Biochemist: The target is a DUF2486 domain-containing protein from an unclassified Janthinobacterium.

Target sequence: MSEQPFDPGIPLLTEVLSGPEALQQAEPVAEPEMMLPAAIEQPDWDAIEQRLTQRILHQVQGKIDHLLEERIAHVLQTALQNALIGMRGALREDLQQSLEHIVAHAVSHELGHLHPPQH

Starting minibinder: DEVRKLIEPFDRKIRRELERRPRRAARAIIRGARDDGRSSIEELLAAADRAAERVYERILEISRRLLRRLERELERYARRAARRARRRRRR

A model of the two together, with the target as the first chain:
């Protein structure tokens, strides 16, 4: 129904995806140095490094972003379920002790009416 | 709110790794290309694709370790919350 597990306050890799990488998504348009001649004796290694870095980042980011969102949601869901189980257990124990106290008090009160109070 | 504070360092660390490791891999590719004295753009792009797989695996390994730590921290938080609920009812 609803995708409730996401937390809008968590800065996931979404910021990295949308940040400086319009170059990756607008690849055919904003690429400087894309037409580097391969025969140049001294290529612009800084430009080539940036191009390789962006290519590697783009491929990794696409795989990681999807996986991390899924994994973080799973971790949160598991932790929340474990917390709820723990709280339910503590509440059940507390309710049982309270009920036992109430029953014990009611039984003592009934027995006090049948027998003269000794305490 | 408290969960957000536990996740924020994890997100920051992954962002840092995504920034650093691709650049490091690109530098290694270029260093190798300069040592060979001969590389085409096609060979550099193929090396980048292979490096991307290695970078992905490295970041995935780091992410798994961080997720296990996050899971332990969340379990501790949940246990403290359960203990606080019990203590409020004992007295």
């Amino acid at each position: 129904m609803s995708e409730q597990p996401f937390d809008p306050g968590i800065p996931l890799l979404t910021e990295v995806l949308s940040g400086p990488e319009a170059l990756q998504q607008a690849e055919p348009v904003a690429e400087p140095e894309m037409m580097l001649p391969a025969a140049i004796e001294q290529p612009d290694w800084d430009a080539i490094e940036q191009r390789l870095t962006q290519r590697i980042l783009h491929q990794v980011q696409g795989k990681i972003d999807h996986l991390l969102e899924e994994r973080i949601a799973h971790v949160l869901q598991t932790a929340l379920q474990n917390a709820l189980i723990g709280m339910r257990g503590a509440l059940r124990e507390d309710l049982q002790q309270s009920l036992e106290h109430i029953v014990a008090h009611a039984v003592s009160h009934e027995l006090g009416h049948l027998h003269p109070p000794q305490h | 709110d408290e969960v957000r504070k536990l996740i924020e360092p994890f997100d920051r660390k992954i962002r840092r790794e995504l920034e650093r490791r691709p650049r490091r891999a690109a530098r290694a590719i270029i260093r190798g290309a300069r040592d060979d004295g001969r590389s085409s753009i096609e060979e550099l792009l193929a090396a980048a694709d292979r490096a991307a797989e290695r970078v992905y695996e490295r970041i995935l390994e780091i992410s798994r370790r961080l997720l296990r730590r996050l899971e332990r921290e969340l379990e501790r938080y949940a246990r403290r919350a359960a203990r606080r609920a019990r203590r409020r009812r004992r007295r």

Structural biologist: All structures and effects on binding here are computed predictions, not measurements.

Biochemist: What do I14M and L45F do together?

Structural biologist: By the model, binding is about as likely as before, so the starting design remains the incumbent. In helix 1, M14 rests against target L68, which isoleucine only grazes. In helix 2, F45 adds target R51 and L52 to leucine's contact with R55. The pose shifts, but the extra contact brings no evident benefit.

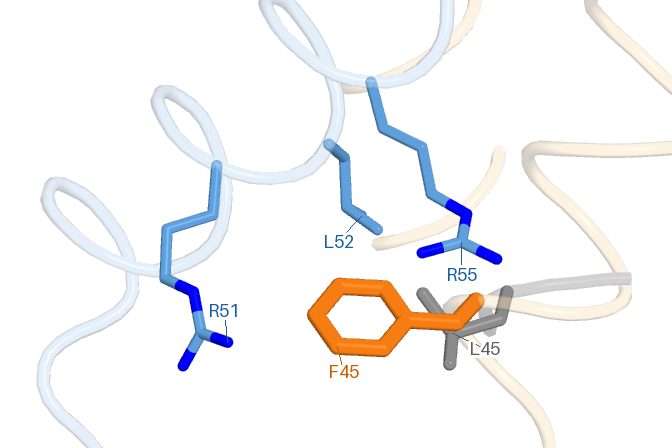
Binder L45F beside target R51, L52 and R55, with the old side chain gray, the new one orange and target residues blue. Here and below, any dashes link polar atoms that lie close in one sampled model; the description keeps to bonds found in a majority of the models.

Biochemist: And P22S, in helix 1?

Structural biologist: This variant is more likely to bind, by the model, and becomes the incumbent. Serine touches target I56 and L57 just as proline does. The binder resettles, gaining a salt bridge from its R15 to target D65 while losing some helix 2 contacts. Proline lacks a backbone amide hydrogen, so replacing it may let helix 1 form more regularly.

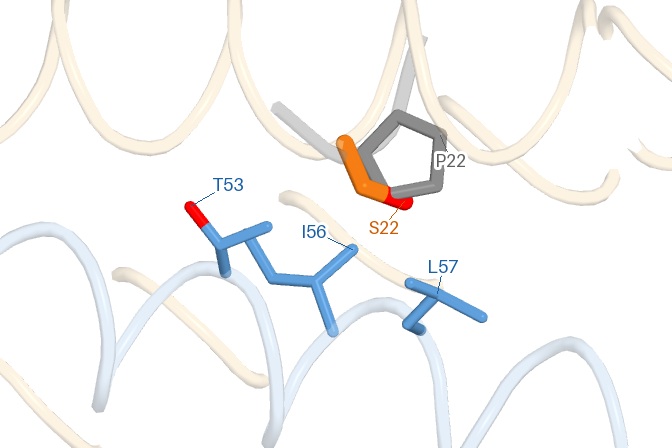
P22S near target T53, I56 and L57, with the old binder overlaid on the new pose.

Biochemist: What about S39D, in the loop?

Structural biologist: The predicted chance of binding hardly moves, and the incumbent stays. Neither residue keeps a steady contact with the target, so the added charge has no obvious partner.

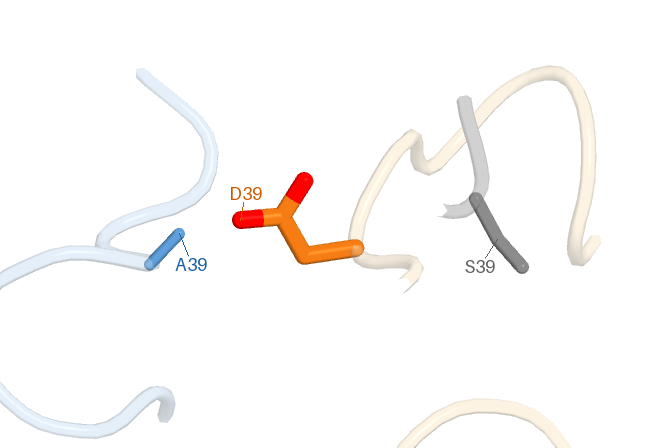
S39D and target A39, with the old binder overlaid on the new pose.

Biochemist: How does L74H fare, in helix 2?

Structural biologist: The model makes it less likely to bind, and it is dropped. Leucine lies against target A79 and L99, whereas the histidine variant cannot be placed reliably. A polar ring may suit those nonpolar neighbors poorly.

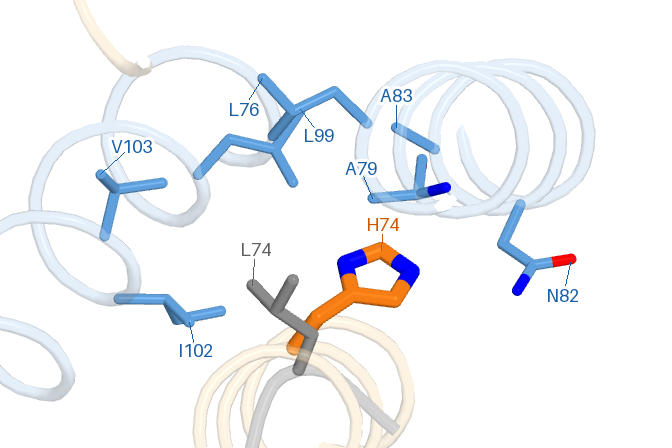
L74H with target residues including L76, A79 and L99.

Biochemist: What happens with R64W?

Structural biologist: Binding is predicted to be neither more nor less likely, so arginine stays. It sits near target R71, another positive charge, and tryptophan instead lies against that side chain. Any repulsion there apparently matters little.

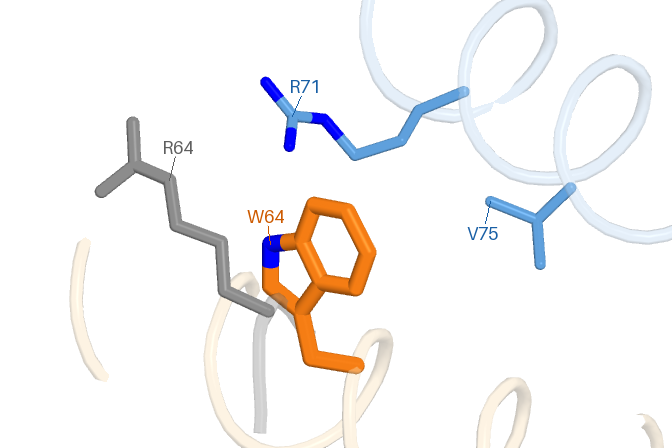
R64W beside target R71 and V75.

Biochemist: And A82L, toward the end of helix 2?

Structural biologist: That makes binding more likely in the model, giving a new incumbent. Alanine touches target M87, while leucine also reaches A83, plausibly covering this hydrophobic patch better. The pose shifts too: binder E75 meets target A79 and N82, and binder L74 leaves A79.

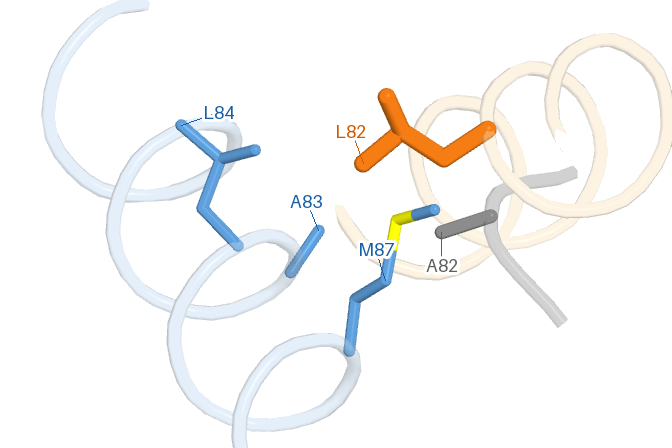
A82L near target A83, L84 and M87, with the old binder overlaid on the new pose.

Biochemist: What does A48Y do, earlier in that helix?

Structural biologist: It is far less likely to bind, by the model, and is discarded. Alanine nestles against target I56, but with tyrosine no dependable arrangement emerges. I infer that there is too little room for a ring.

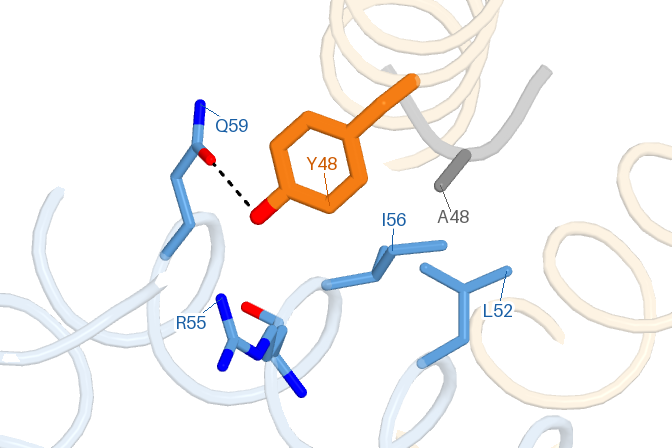
A48Y among target L52, R55, I56 and Q59.

Biochemist: How about E75V?

Structural biologist: The model finds binding about equally likely, and the incumbent stands. Glutamate touches target A79 and N82, while the shorter valine keeps only A79. The negative charge seems dispensable.

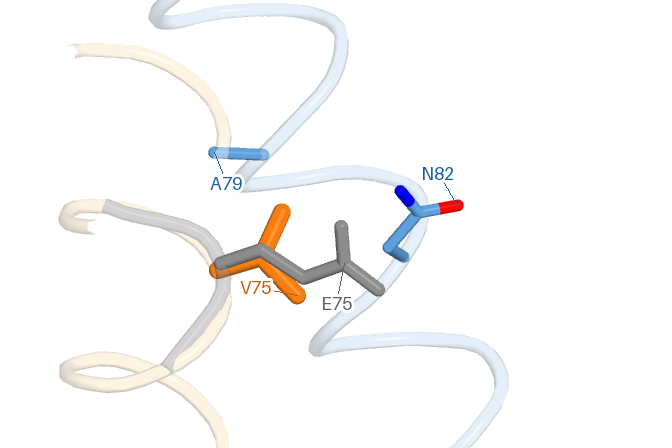
E75V beside target A79 and N82, with the old binder overlaid on the new pose.

Biochemist: And I30V, back in helix 1?

Structural biologist: There is no real change in predicted likelihood of binding, and isoleucine stays. It fits among target W45, I48, E49 and L52. Valine, a carbon smaller, loses I48 and L52, a trim this site appears to tolerate.

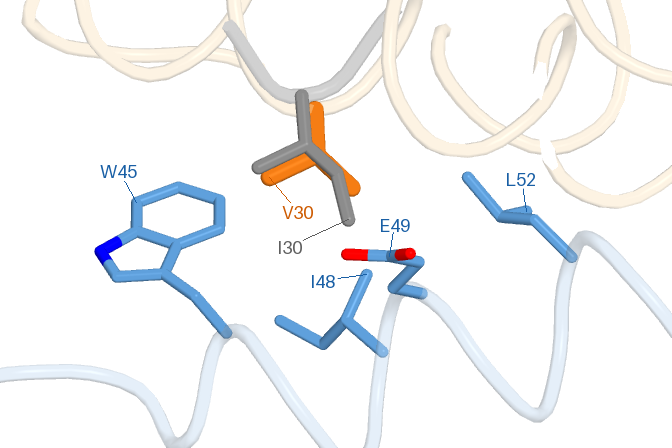
I30V among target W45, I48, E49 and L52.

Biochemist: What comes of R34Q?

Structural biologist: Modelled binding is about as likely as the incumbent's, so it is not kept. Both side chains lie against target W45, suggesting that this contact needs no positive charge.

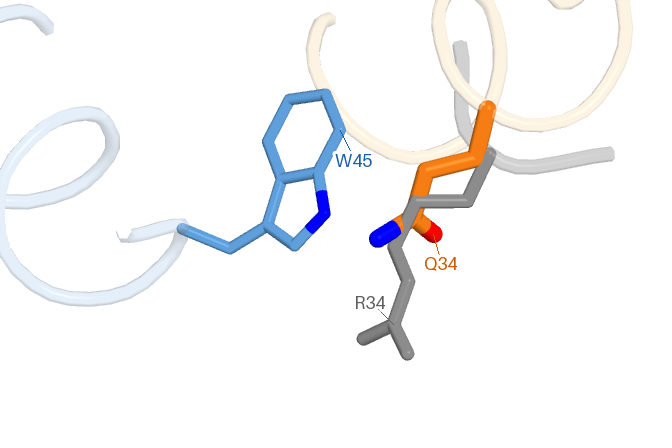
R34Q beside target W45.

Biochemist: And L44Q, early in helix 2?

Structural biologist: Binding becomes much less likely, by the model, so leucine is retained. Glutamine still touches target L52, but puts a polar amide against a greasy side chain. Farther along, binder L60 loses target L67, and binder E75 loses A79 and N82. Leucine may help seat the whole helix.

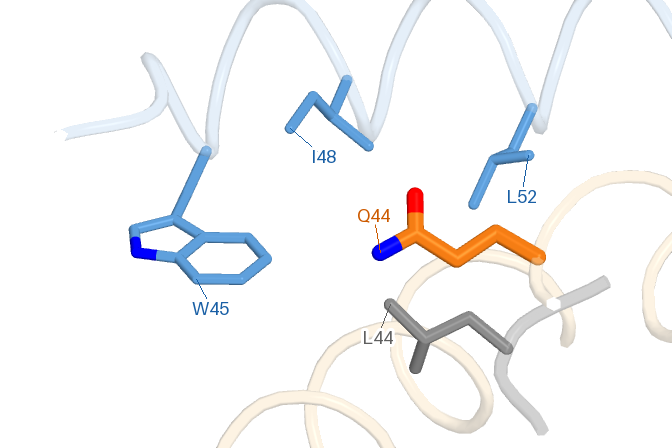
L44Q near target W45, I48 and L52.

Biochemist: What about its neighbor, with L45W?

Structural biologist: The model rates it about as likely to bind, leaving the incumbent in place. Tryptophan leans on target R55 as leucine does, while binder L44 loses target L52. As with phenylalanine, bulk here offers no apparent advantage.

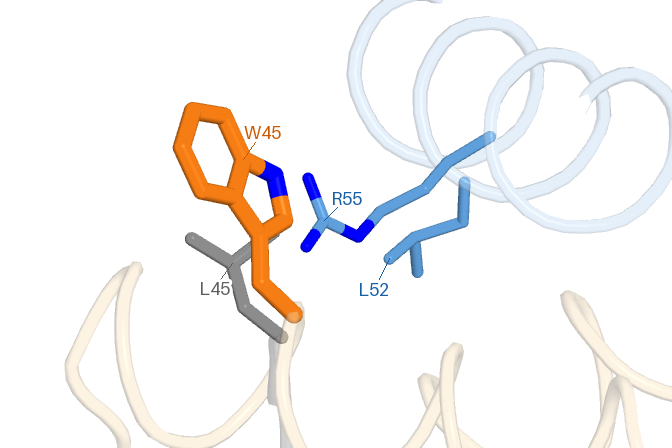
L45W near target L52 and R55, with the old binder overlaid on the new pose.

Biochemist: How do L18Y, R34Y, L45Q and L74F fare together?

Structural biologist: The variant is less likely to bind, according to the model, and none is carried forward. Y18 keeps leucine's contacts with target L57, V60 and Q61, adding a hydrogen bond to Q61. Q45 still meets target R55, and F74 adds target A79 to L76. However, Y34 only brushes target W45, and binder V55 and Y56 lose target I56 and V60, respectively. No single substitution can be blamed.

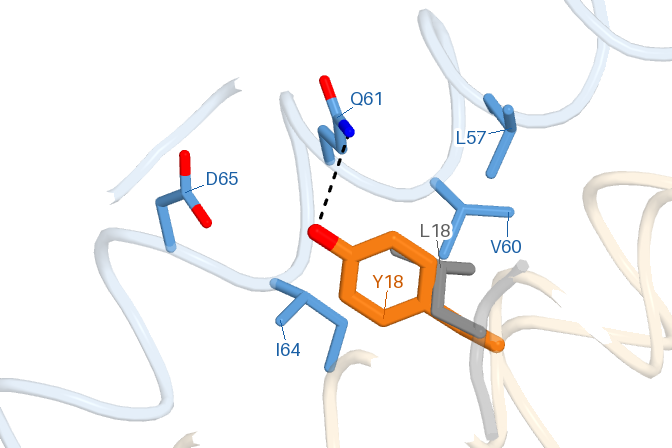
L18Y near target L57, V60, Q61, I64 and D65, with the old binder overlaid on the new pose.

Biochemist: And L18M with A78F?

Structural biologist: The pair is more likely to bind, by the model, and becomes the incumbent. M18 trades target L57 for I64, keeping V60 and Q61. In helix 2, alanine scarcely reaches target A83, whereas F78 settles against A79 and L80. Binder Y56 loses target V60. Flexible methionine and a broad ring both plausibly suit these largely nonpolar surfaces, but their contributions cannot be separated.

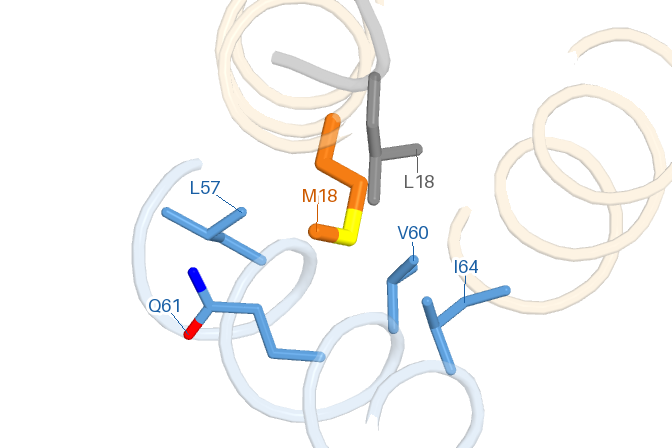
L18M among target L57, V60, Q61 and I64.

Biochemist: What about E19D, A48L, Y56L and L70F?

Structural biologist: Together they make binding far less likely in the model, and are rejected. D19 and F70 only skim target L57 and V75, like their predecessors, and L56 retains target K63 and I64. L48 adds target R55 to I56, while binder L45 loses R55, the salt bridge from binder D49 to R55 breaks, and binder A52 loses I56. Crowding at position 48 would fit the tyrosine result, though this variant does not isolate it.

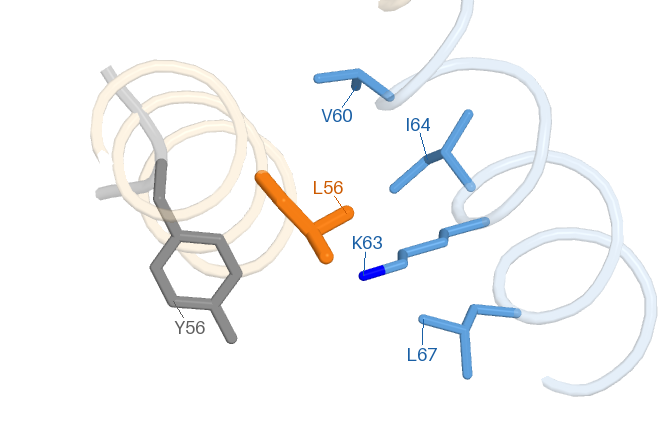
Y56L beside target V60, K63, I64 and L67.

Biochemist: What do S63I and E71L do?

Structural biologist: The predicted chance of binding stays level, so neither is kept. I63 meets target I64 and L68, where serine only grazes L68. L71 adds target A79 to glutamate's V75 and T78, and binder E75 gains a hydrogen bond to target N82. The contacts do not explain the flat result.

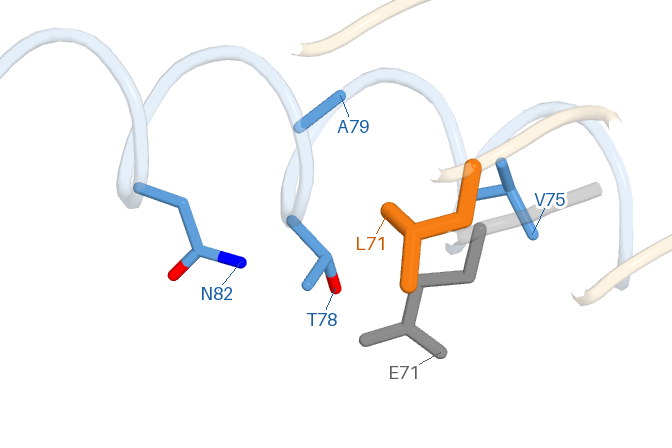
E71L near target V75, T78, A79 and N82.

Biochemist: And D11R, L60V, E71L and E75T?

Structural biologist: By the model, this variant is more likely to bind, and it takes over as incumbent. R11 reaches target I72, where aspartate has no steady contact. Binder V60 touches target L67 instead of I64, L71 again adds target A79, and T75 keeps target A79 and N82. Removing acidic groups beside nonpolar surface may help, but E71L with S63I changes little, as does E75V alone, so the credit belongs to the combination.

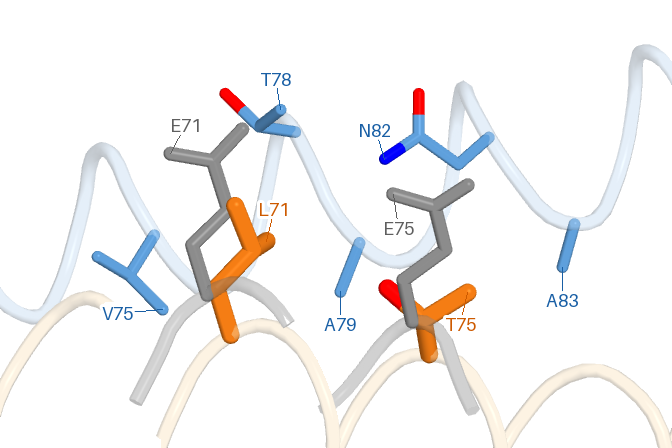
E71L and E75T beside target V75, T78, A79, N82 and A83.

Biochemist: Which design comes out best overall?

Structural biologist: That last one, carrying D11R, L18M, P22S, L60V, E71L, E75T, A78F and A82L. By the model, it is far more likely to bind than the start, and its interface is confidently predicted.

Final sequence: DEVRKLIEPFRRKIRREMERRSRRAARAIIRGARDDGRSSIEELLAAADRAAERVYERIVEISRRLLRRLLRELTRYFRRALRRARRRRRR

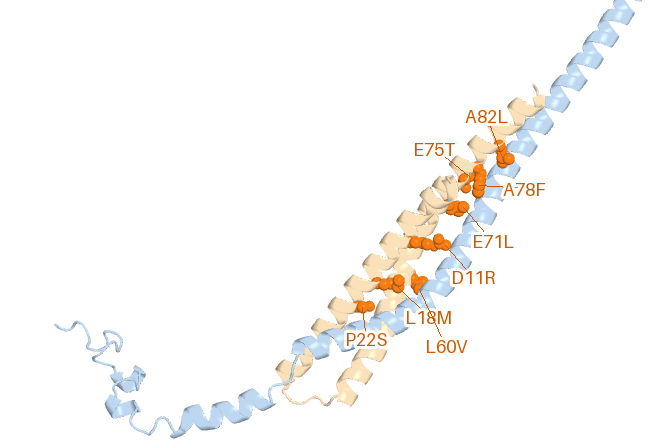
The final complex, with the target pale blue, the binder pale orange and side chains that differ from the start as orange spheres.

Biochemist: So what does this target want from a binder?

Structural biologist: The predictions favor hydrophobic side chains along its helical surface, from W45 to M87. In binder helix 1, I7, F10, I14 and M18 cover the stretch from target V60 to L76, while A26, I29 and I30 gather around target L52. Serine is preferred to proline at binder position 22.

In helix 2, they favor leucine at 44 against target L52 and small alanine at 48 against target I56. Binder V55, Y56, I59 and L67 continue the nonpolar strip, followed by leucine at 74, phenylalanine at 78 alongside M18, and leucine at 82 against target A83, L84 and M87. Modelled salt bridges join binder R27, D49 and R90 to target E49, R55 and D94, respectively, though none is tested alone.

The predictions argue against bulk at binder position 48, glutamine at 44 and histidine at 74. Larger rings at 45 or 64 bring no predicted gain, so extra contact alone is a poor guide.